The target was a DUF3310 domain-containing protein from Pseudomonadales, possibly a single domain of a longer chain, and the binder was a nanobody (VHH). All structures and effects described here are model-based predictions, and none has been checked by experiment.

Target sequence: MVNHPPHYTGHPSGVECIEVAEHLPFCLGNAFEYLYLRDAKGNPLENIEKAIWYVNRHQETYPDKPALPEEAREALGMIVVHEPHPFGAAMLLIAGPQQCGSYDACMEMLKAEAERLRSGAAPRQAA

Starting nanobody sequence: EVQLVESGGGLVQAGGSLRLSCVASGIISDGNILAWYRQPPGNERDWVATIYKSATKYADSVKGRFTVSRDNAKNTLYLQMNSLEPEDTATYYCWDYNRLIWGQGTLVTVSS

Co-folded model of the target and the binder:
Amino acid sequence: MVNHPPHYTGHPSGVECIEVAEHLPFCLGNAFEYLYLRDAKGNPLENIEKAIWYVNRHQETYPDKPALPEEAREALGMIVVHEPHPFGAAMLLIAGPQQCGSYDACMEMLKAEAERLRSGAAPRQAA
Amino acid sequence: EVQLVESGGGLVQAGGSLRLSCVASGIISDGNILAWYRQPPGNERDWVATIYKSATKYADSVKGRFTVSRDNAKNTLYLQMNSLEPEDTATYYCWDYNRLIWGQGTLVTVSS
């Protein structure tokens, strides 16, 4: 688990990461947090790569996840509305209702974004 | 399989207005996070606007000129574009975050 304060409020939504992440299995919670904080701490590219690693680890070991309670679903929607593609979609795939192939889709989108950053493109930030 | 179909694009002079529609073949509800993106010729697809329930967000370049809205009874997402500028020339796409589907796009050309 990444040891960030769970009540960080710098996200444009004003919604804390913990309101969603605490309801997720360990690896998915970490993946969500790395994306949520990707521009707040460390290197955006490394944070995306860590999120990919955790999504893959979750899929490999215990791919099930519980449905979010209503309050967390509301929090997720409010966070995602501030997120550009691919991060909003990735967050929904990590924390939202599980669909066939959703972890693969999440990782594919994030890997494409990581490659875009490696080629010198500017990071895509929440607004 | 749900599909999104955009319409309403066309040629318009600078300062003009257009209203784009995106009709879904399946149900759109308040739980859907829907967005408009645009792709200028030779460029990456850029975010324009997002709507979730009553919350709306806009790219700085379109704030005050564009309005996103939806009519769930018609399974339709709208983009009202006013005070159009040549820089708004692009293919406009609707995007459903929940379903991970794009529309086919509708071309908007703004002439000076």

Residues are numbered sequentially along each chain, without an antibody numbering scheme. The site centered on a largely nonpolar helical surface of the target, formed by G77, M78, V80, V81, G88, A89, L92 and L93. It also included the polar residues E74 and H82, the loop from E83 to H85, and R116, R124 and A127 toward the C-terminus. Each mutant was made from the working design, meaning the best design up to that point, and was compared with it.

## Mutant 1: Y52H and Y97A

Binder Y52, in CDR2, lay against target G77, M78 and V81. Binder Y97, in CDR3, covered V80, G88, A89 and L92 and hydrogen-bonded to the E83 backbone. Replacing them with histidine and alanine was predicted to be harmful, and the starting design was kept. The mutant could not be placed reliably on the target. Alanine probably left a nonpolar patch uncovered, although the two swaps could not be separated.

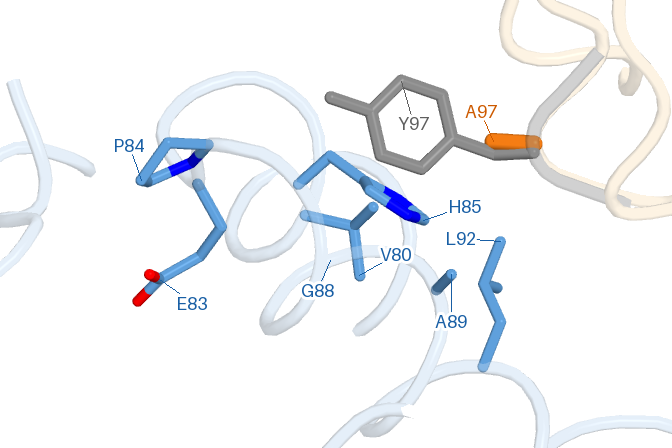
Y97A laid onto the earlier design's pose near target V80, G88, A89 and L92, with the old side chain gray, the new one orange and target residues blue. Only one of the repeated predictions is pictured each time, with dashes for its possible hydrogen bonds; the description keeps to bonds found in a majority of the models.

## Mutant 2: T50D and Y52L

Both swaps fell in CDR2, where binder T50 touched target V81 and Y52 spanned G77, M78 and V81. The calculation disfavored the pair, so neither was retained. No dependable binding geometry emerged. Burying a charged aspartate against valine would be costly, which offers one explanation, but the leucine may also have contributed.

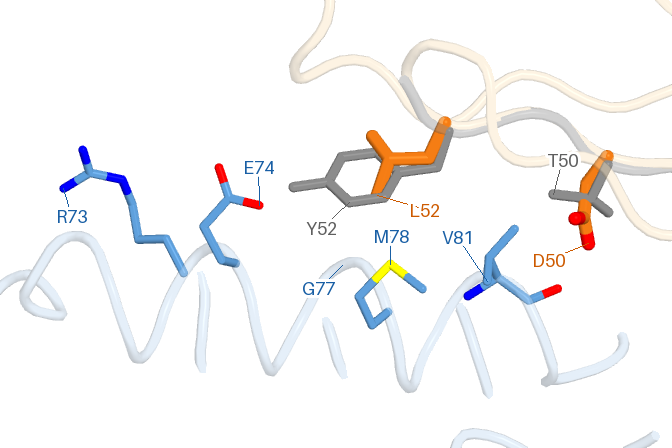
Y52L and T50D laid onto the earlier design's pose, beside target G77, M78 and V81.

## Mutant 3: T50S

This swap removed a methyl group from binder T50, which rested on target V81. It was predicted to boost binding greatly, and the mutant became the working design. S50 still touched V81, and binder I33 in CDR1 now reached that valine too. The smaller side chain may have let V81 settle more closely against the nanobody.

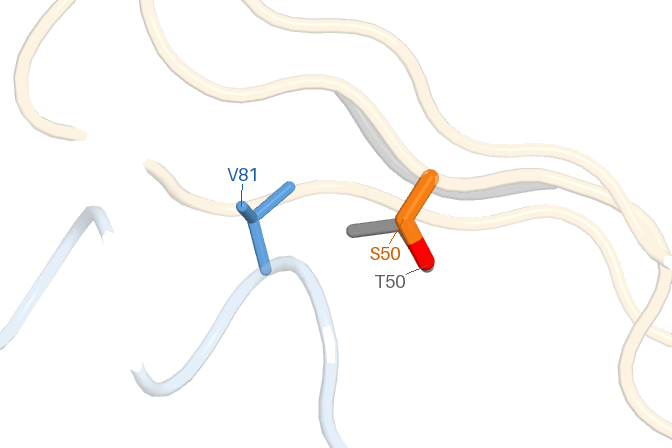
T50S next to target V81.

## Mutant 4: S50F and K53H

Binder S50 contacted target V81, while K53 in CDR2 lay along E74 and formed a salt bridge with it. Phenylalanine and histidine at these positions were expected to hurt badly and were discarded. The model found no convincing complex. A phenyl ring probably crowded V81, and a mostly neutral histidine would be a weak partner for E74, but their separate effects were unknown.

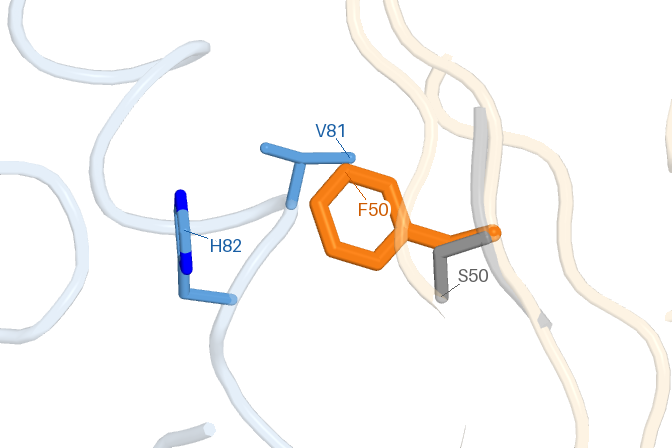
S50F laid onto the earlier design's pose, near target V81 and H82.

## Mutant 5: I33W and Y52H

Binder I33 sat against target G77, V80, V81 and L92, and Y52 shared G77 and V81 while also touching M78. With tryptophan and histidine in their places, the modelled interface deteriorated sharply, and the working design stood. The placement of the mutant was uncertain. Tryptophan may have been too bulky to lie against the helix, though Y52H accompanied it.

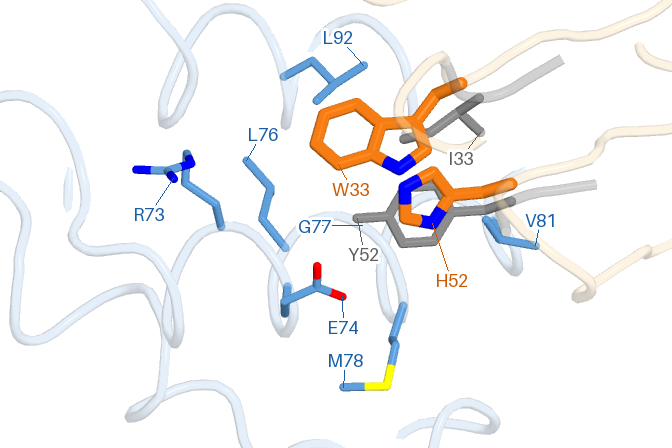
I33W and Y52H with target G77, M78, V81 and L92.

## Mutant 6: Y97L

Leucine replaced binder Y97, which covered target V80, G88, A89 and L92 and bonded to the E83 backbone. The swap was predicted to diminish binding substantially and was dropped. L97 touched only G88, and binder L100 lost its contact with A89. Nonpolar character alone was evidently insufficient, perhaps because the short, branched leucine could not extend across the patch.

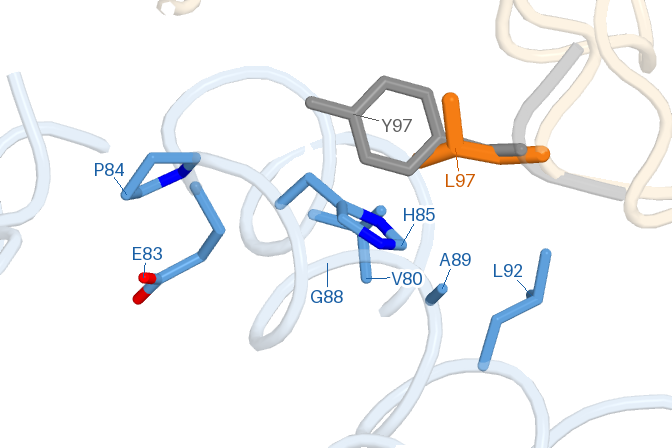
Y97L with target V80, E83, G88, A89 and L92.

## Mutant 7: S54T

Binder S54 in CDR2, which had no persistent contact with the target, gained a methyl group. This was predicted to be harmful, and serine was kept. T54 made no lasting contact either, so the contacts did not explain the result.

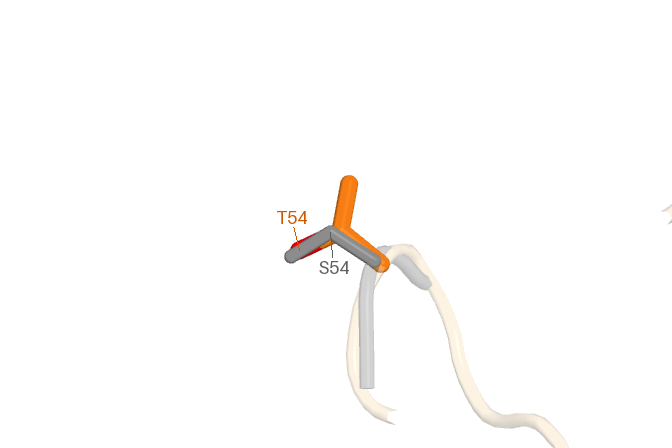
S54T, with no target residue close enough to be drawn.

## Mutant 8: Y97K

Lysine took the place of binder Y97 over target V80, G88, A89 and L92, where the tyrosine also bonded to the E83 backbone. The calculation strongly disfavored it, and it was not adopted. No trustworthy pose was obtained. Lysine is long, but its charged tip was probably ill suited to this nonpolar surface.

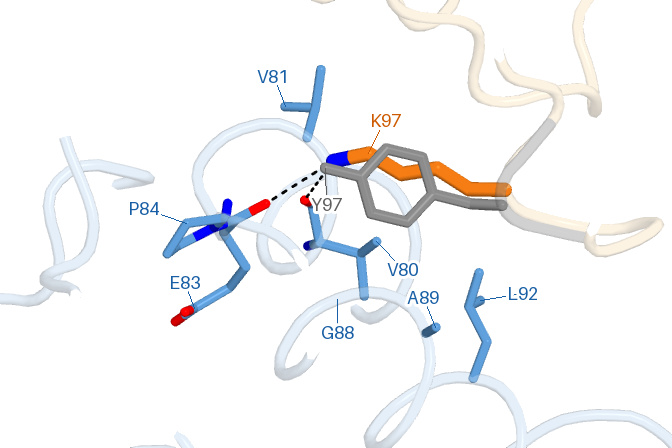
Y97K with target V80, G88, A89 and L92.

## Mutant 9: K57N and Y97M

Binder K57 in CDR2 rested on target H82 in the working design, and Y97 held its contacts with V80, G88, A89, L92 and the E83 backbone. With asparagine and methionine, the modelled interface improved markedly, and both swaps were carried forward. N57 stayed against H82 and formed hydrogen bonds to it and to the A127 backbone. M97 preserved the nonpolar contacts without the E83 bond, while binder L100 lost A89. The compact amide seemed to suit the polar edge of the site, and flexible methionine apparently reached where leucine had not. This mutant alone could not apportion the gain.

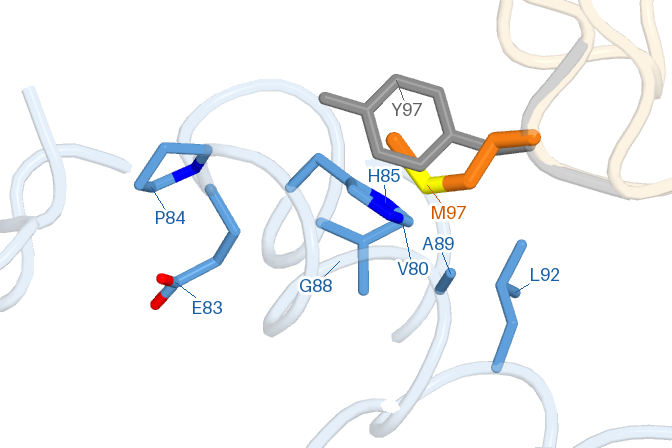
Y97M with target V80, E83, G88, A89 and L92.

## Mutant 10: S50L and Y52R

Leucine replaced binder S50, beside target V81, and arginine replaced Y52, over G77, M78 and V81. Together they were predicted to be very harmful, leaving the working design unchanged. The nanobody had no well-defined position on the target. Extra bulk near V81, a charge on the nonpolar helix face, or both could have been responsible.

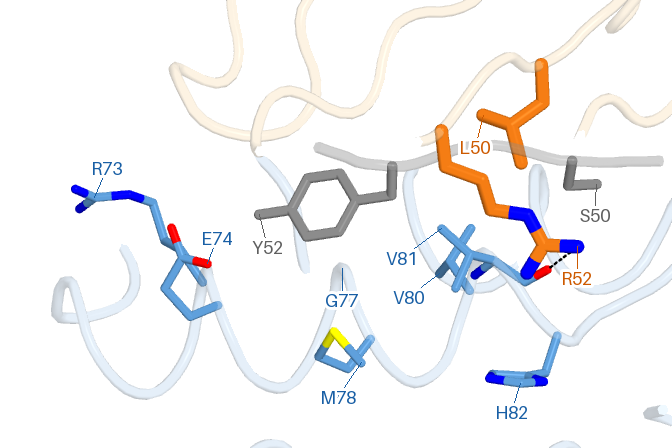
Y52R and S50L with target G77, M78 and V81.

## Mutant 11: I51Y and Y52G

Binder I51 in CDR2 only grazed target V81, whereas Y52 lay on G77, M78 and V81. The swaps to tyrosine and glycine were expected to help, and this mutant became the working design. Y51 made no sustained target contact, and G52 merely brushed V81. Binder N57, however, gained packing against V81 and a hydrogen bond to its backbone. The contact of binder I33 with L92 and the salt bridge from K53 to E74 were both lost. A small rearrangement of CDR2 may have brought N57 closer to the helix, but neither swap was tested alone.

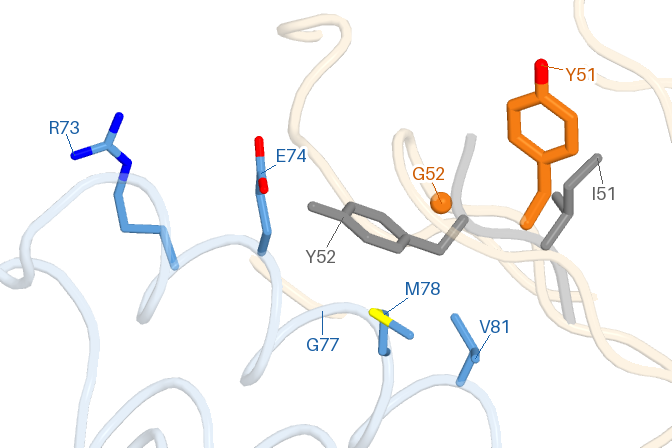
Y52G and I51Y near target E74, G77, M78 and V81.

## Mutant 12: N57L and W95Q

Binder N57 touched target V81 and H82 and hydrogen-bonded to H82 and the backbones of V81 and A127. Binder W95 in CDR3 lay against H85. Leucine and glutamine here were predicted to diminish binding severely and were set aside. The nanobody adopted a different pose, in which neither new residue held a stable contact. Leucine cannot form side-chain hydrogen bonds and glutamine lacks a broad ring, so two anchors were probably removed at once.

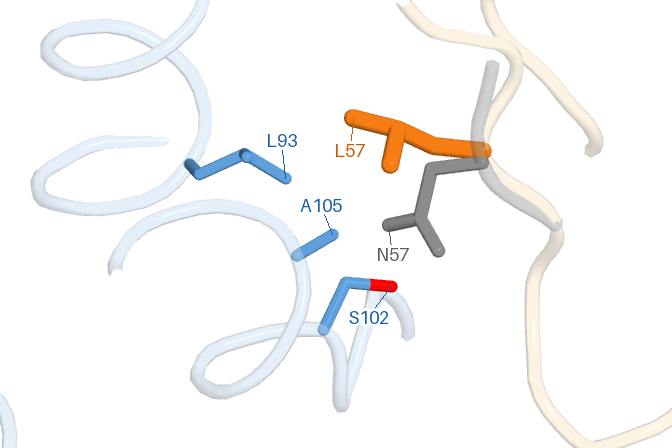
N57L with the old binder laid onto the new pose, near target L93, S102 and A105.

## Mutant 13: I33Y

Tyrosine was introduced at binder I33, which now contacted target V80 and V81. The swap was strongly disfavored by the calculation, and isoleucine stayed. The complex could not be modelled with confidence. Taken with the earlier tryptophan mutant, this suggested too little room for an aromatic ring beside the valines.

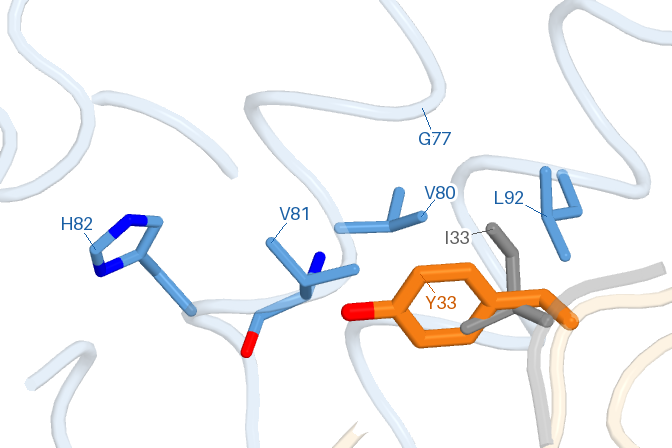
I33Y laid onto the earlier design's pose, beside target G77, V80, V81 and L92.

## Mutant 14: G52M and W95H

Binder G52 made only marginal contact with target V81, and W95 packed against H85. Methionine and histidine at these positions were expected to hurt considerably and were not kept. M52 reached G77 and binder I33 regained L92, but H95 had no lasting target contact and M97 lost L92. The loss of tryptophan packing on H85 was a plausible cause, although restoring bulk at position 52 may also have mattered.

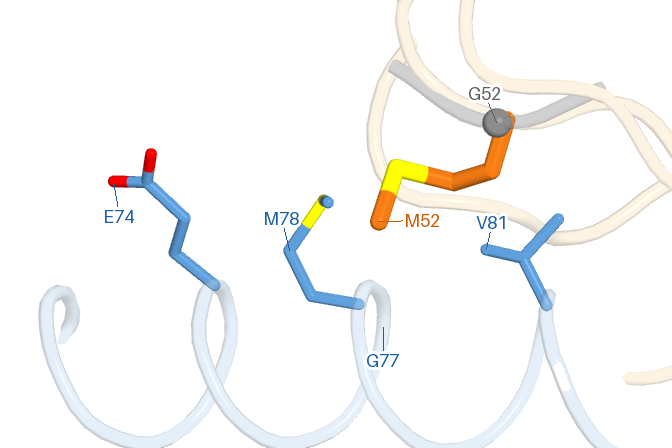
G52M with target E74, G77, M78 and V81.

## Mutant 15: M97Y

Binder M97, lying over target V80, G88, A89 and L92, was returned to tyrosine. The reversal was predicted to be harmless, with about the same result as before, and the working design retained methionine. Y97 contacted V80, H85, G88 and A89 and bonded to the backbones of E83 and H85, but missed L92. The two residues appeared to offer comparable ways of covering the patch. This hinted that K57N had supplied much of the gain in mutant 9, although CDR2 had changed since then.

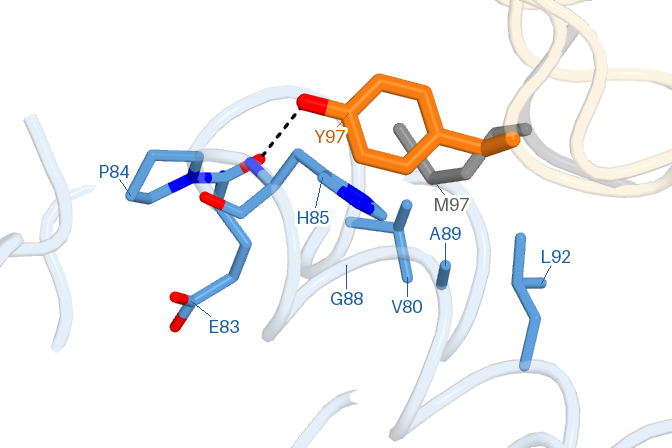
M97Y with target V80, E83, H85, G88, A89 and L92.

## Mutant 16: S50R and N57M

Binder S50 adjoined target V81, and N57 made hydrogen bonds to H82 and the V81 and A127 backbones. When they became arginine and methionine, the modelled interface deteriorated greatly, so both swaps were abandoned. No credible arrangement of the complex was found. Arginine probably forced bulk and charge against V81, while methionine could not reproduce the bonds of the amide.

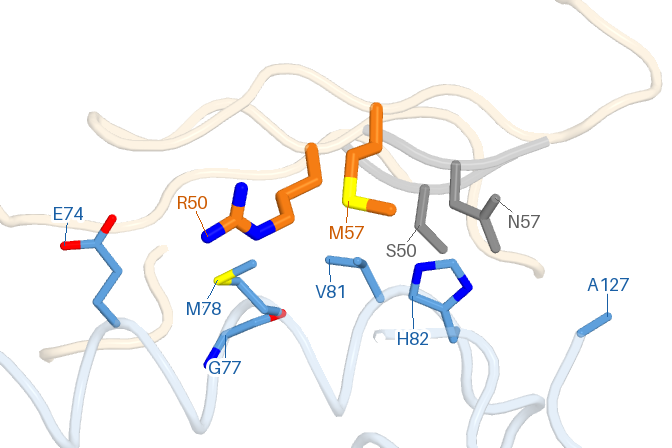
N57M and S50R with target M78, V81, H82 and A127.

## Mutant 17: S50N and S54L

Asparagine replaced binder S50, next to target V81, and leucine replaced S54, which now skimmed E74 and M78. The combination was predicted to be highly harmful, and both serines remained. The binding mode was left unresolved. Each swap enlarged a small residue near the helix, so crowding at either position was possible.

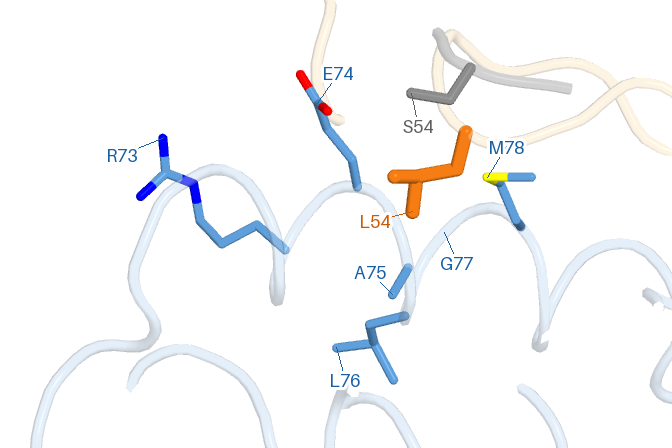
S54L laid onto the earlier design's pose, near target E74, G77 and M78.

## Mutant 18: S50M

Binder S50, in contact with target V81, was changed to methionine on its own. A large drop in binding was predicted, and the swap was rejected. The nanobody moved to another pose, with M50 on G77 and M78 instead of V81. That even a flexible, nonpolar side chain displaced the binder suggested that size was the main constraint here.

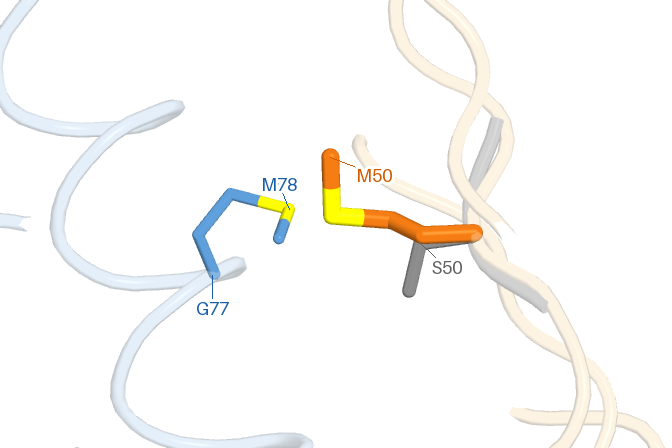
S50M with the old binder laid onto the new pose, beside target G77 and M78.

## Mutant 19: N57Q

This swap added a methylene group to binder N57, which packed against target V81 and H82 and bonded to H82 and the V81 and A127 backbones. It was expected to hurt a great deal, and asparagine was retained. Q57 still touched H82 but made none of the hydrogen bonds. The amide was apparently useful only when held at the right distance from the binder backbone.

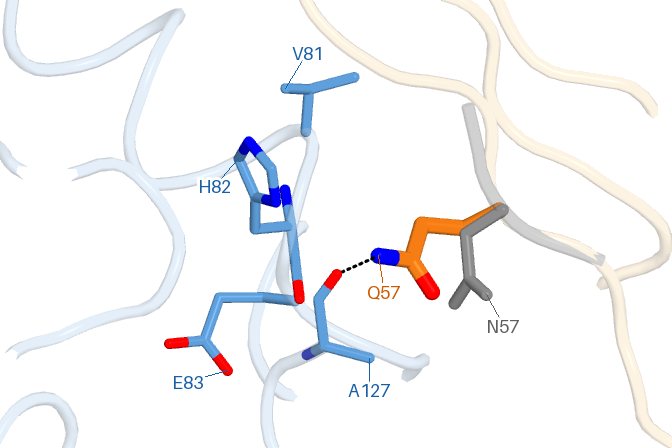
N57Q with the old binder laid onto the new pose, near target V81, H82 and A127.

## Final design and requirements of the site

The best design overall was mutant 11, which carried T50S, I51Y, Y52G, K57N and Y97M. Its interface was modelled with confidence, and it was predicted to bind far better than the starting nanobody.

Final nanobody sequence: EVQLVESGGGLVQAGGSLRLSCVASGIISDGNILAWYRQPPGNERDWVASYGKSATNYADSVKGRFTVSRDNAKNTLYLQMNSLEPEDTATYYCWDMNRLIWGQGTLVTVSS

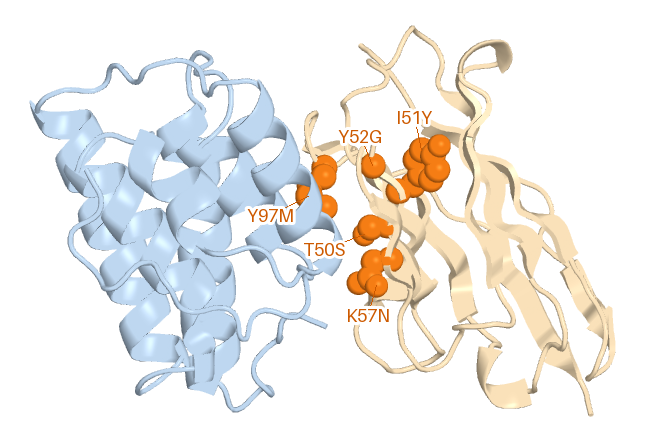
The whole final complex, with the target pale blue, the binder pale orange and side chains that differ from the start shown as orange spheres.

The predictions favored a close fit around target V81, with serine at binder position 50, isoleucine at 33 and asparagine at 57, whose short amide bonded to H82 and the V81 and A127 backbones. Glycine at 52 was favored together with tyrosine at 51. On the patch formed by target V80, G88, A89 and L92, binder position 97 called for a long, uncharged side chain, with methionine and tyrosine about equal.

Target H85 was contacted by the aromatic binder residues Y37, W95 and W102. Both mutants lacking W95 were disfavored, though each carried a second swap. Binder E44 formed salt bridges with R116 and R124, A55 touched M78, and L100 lay on L93 and M109. These three positions were never varied, so their importance remained untested.

The calculations argued against anything larger than serine at position 50, aromatic rings at 33, a longer or nonpolar side chain at 57, and a short or charged one at 97. Enlarging S54 was also disfavored. Overall, they favored compact side chains against the V81 helix, accurately placed hydrogen bonds at its end, and broad coverage of the neighboring nonpolar patch.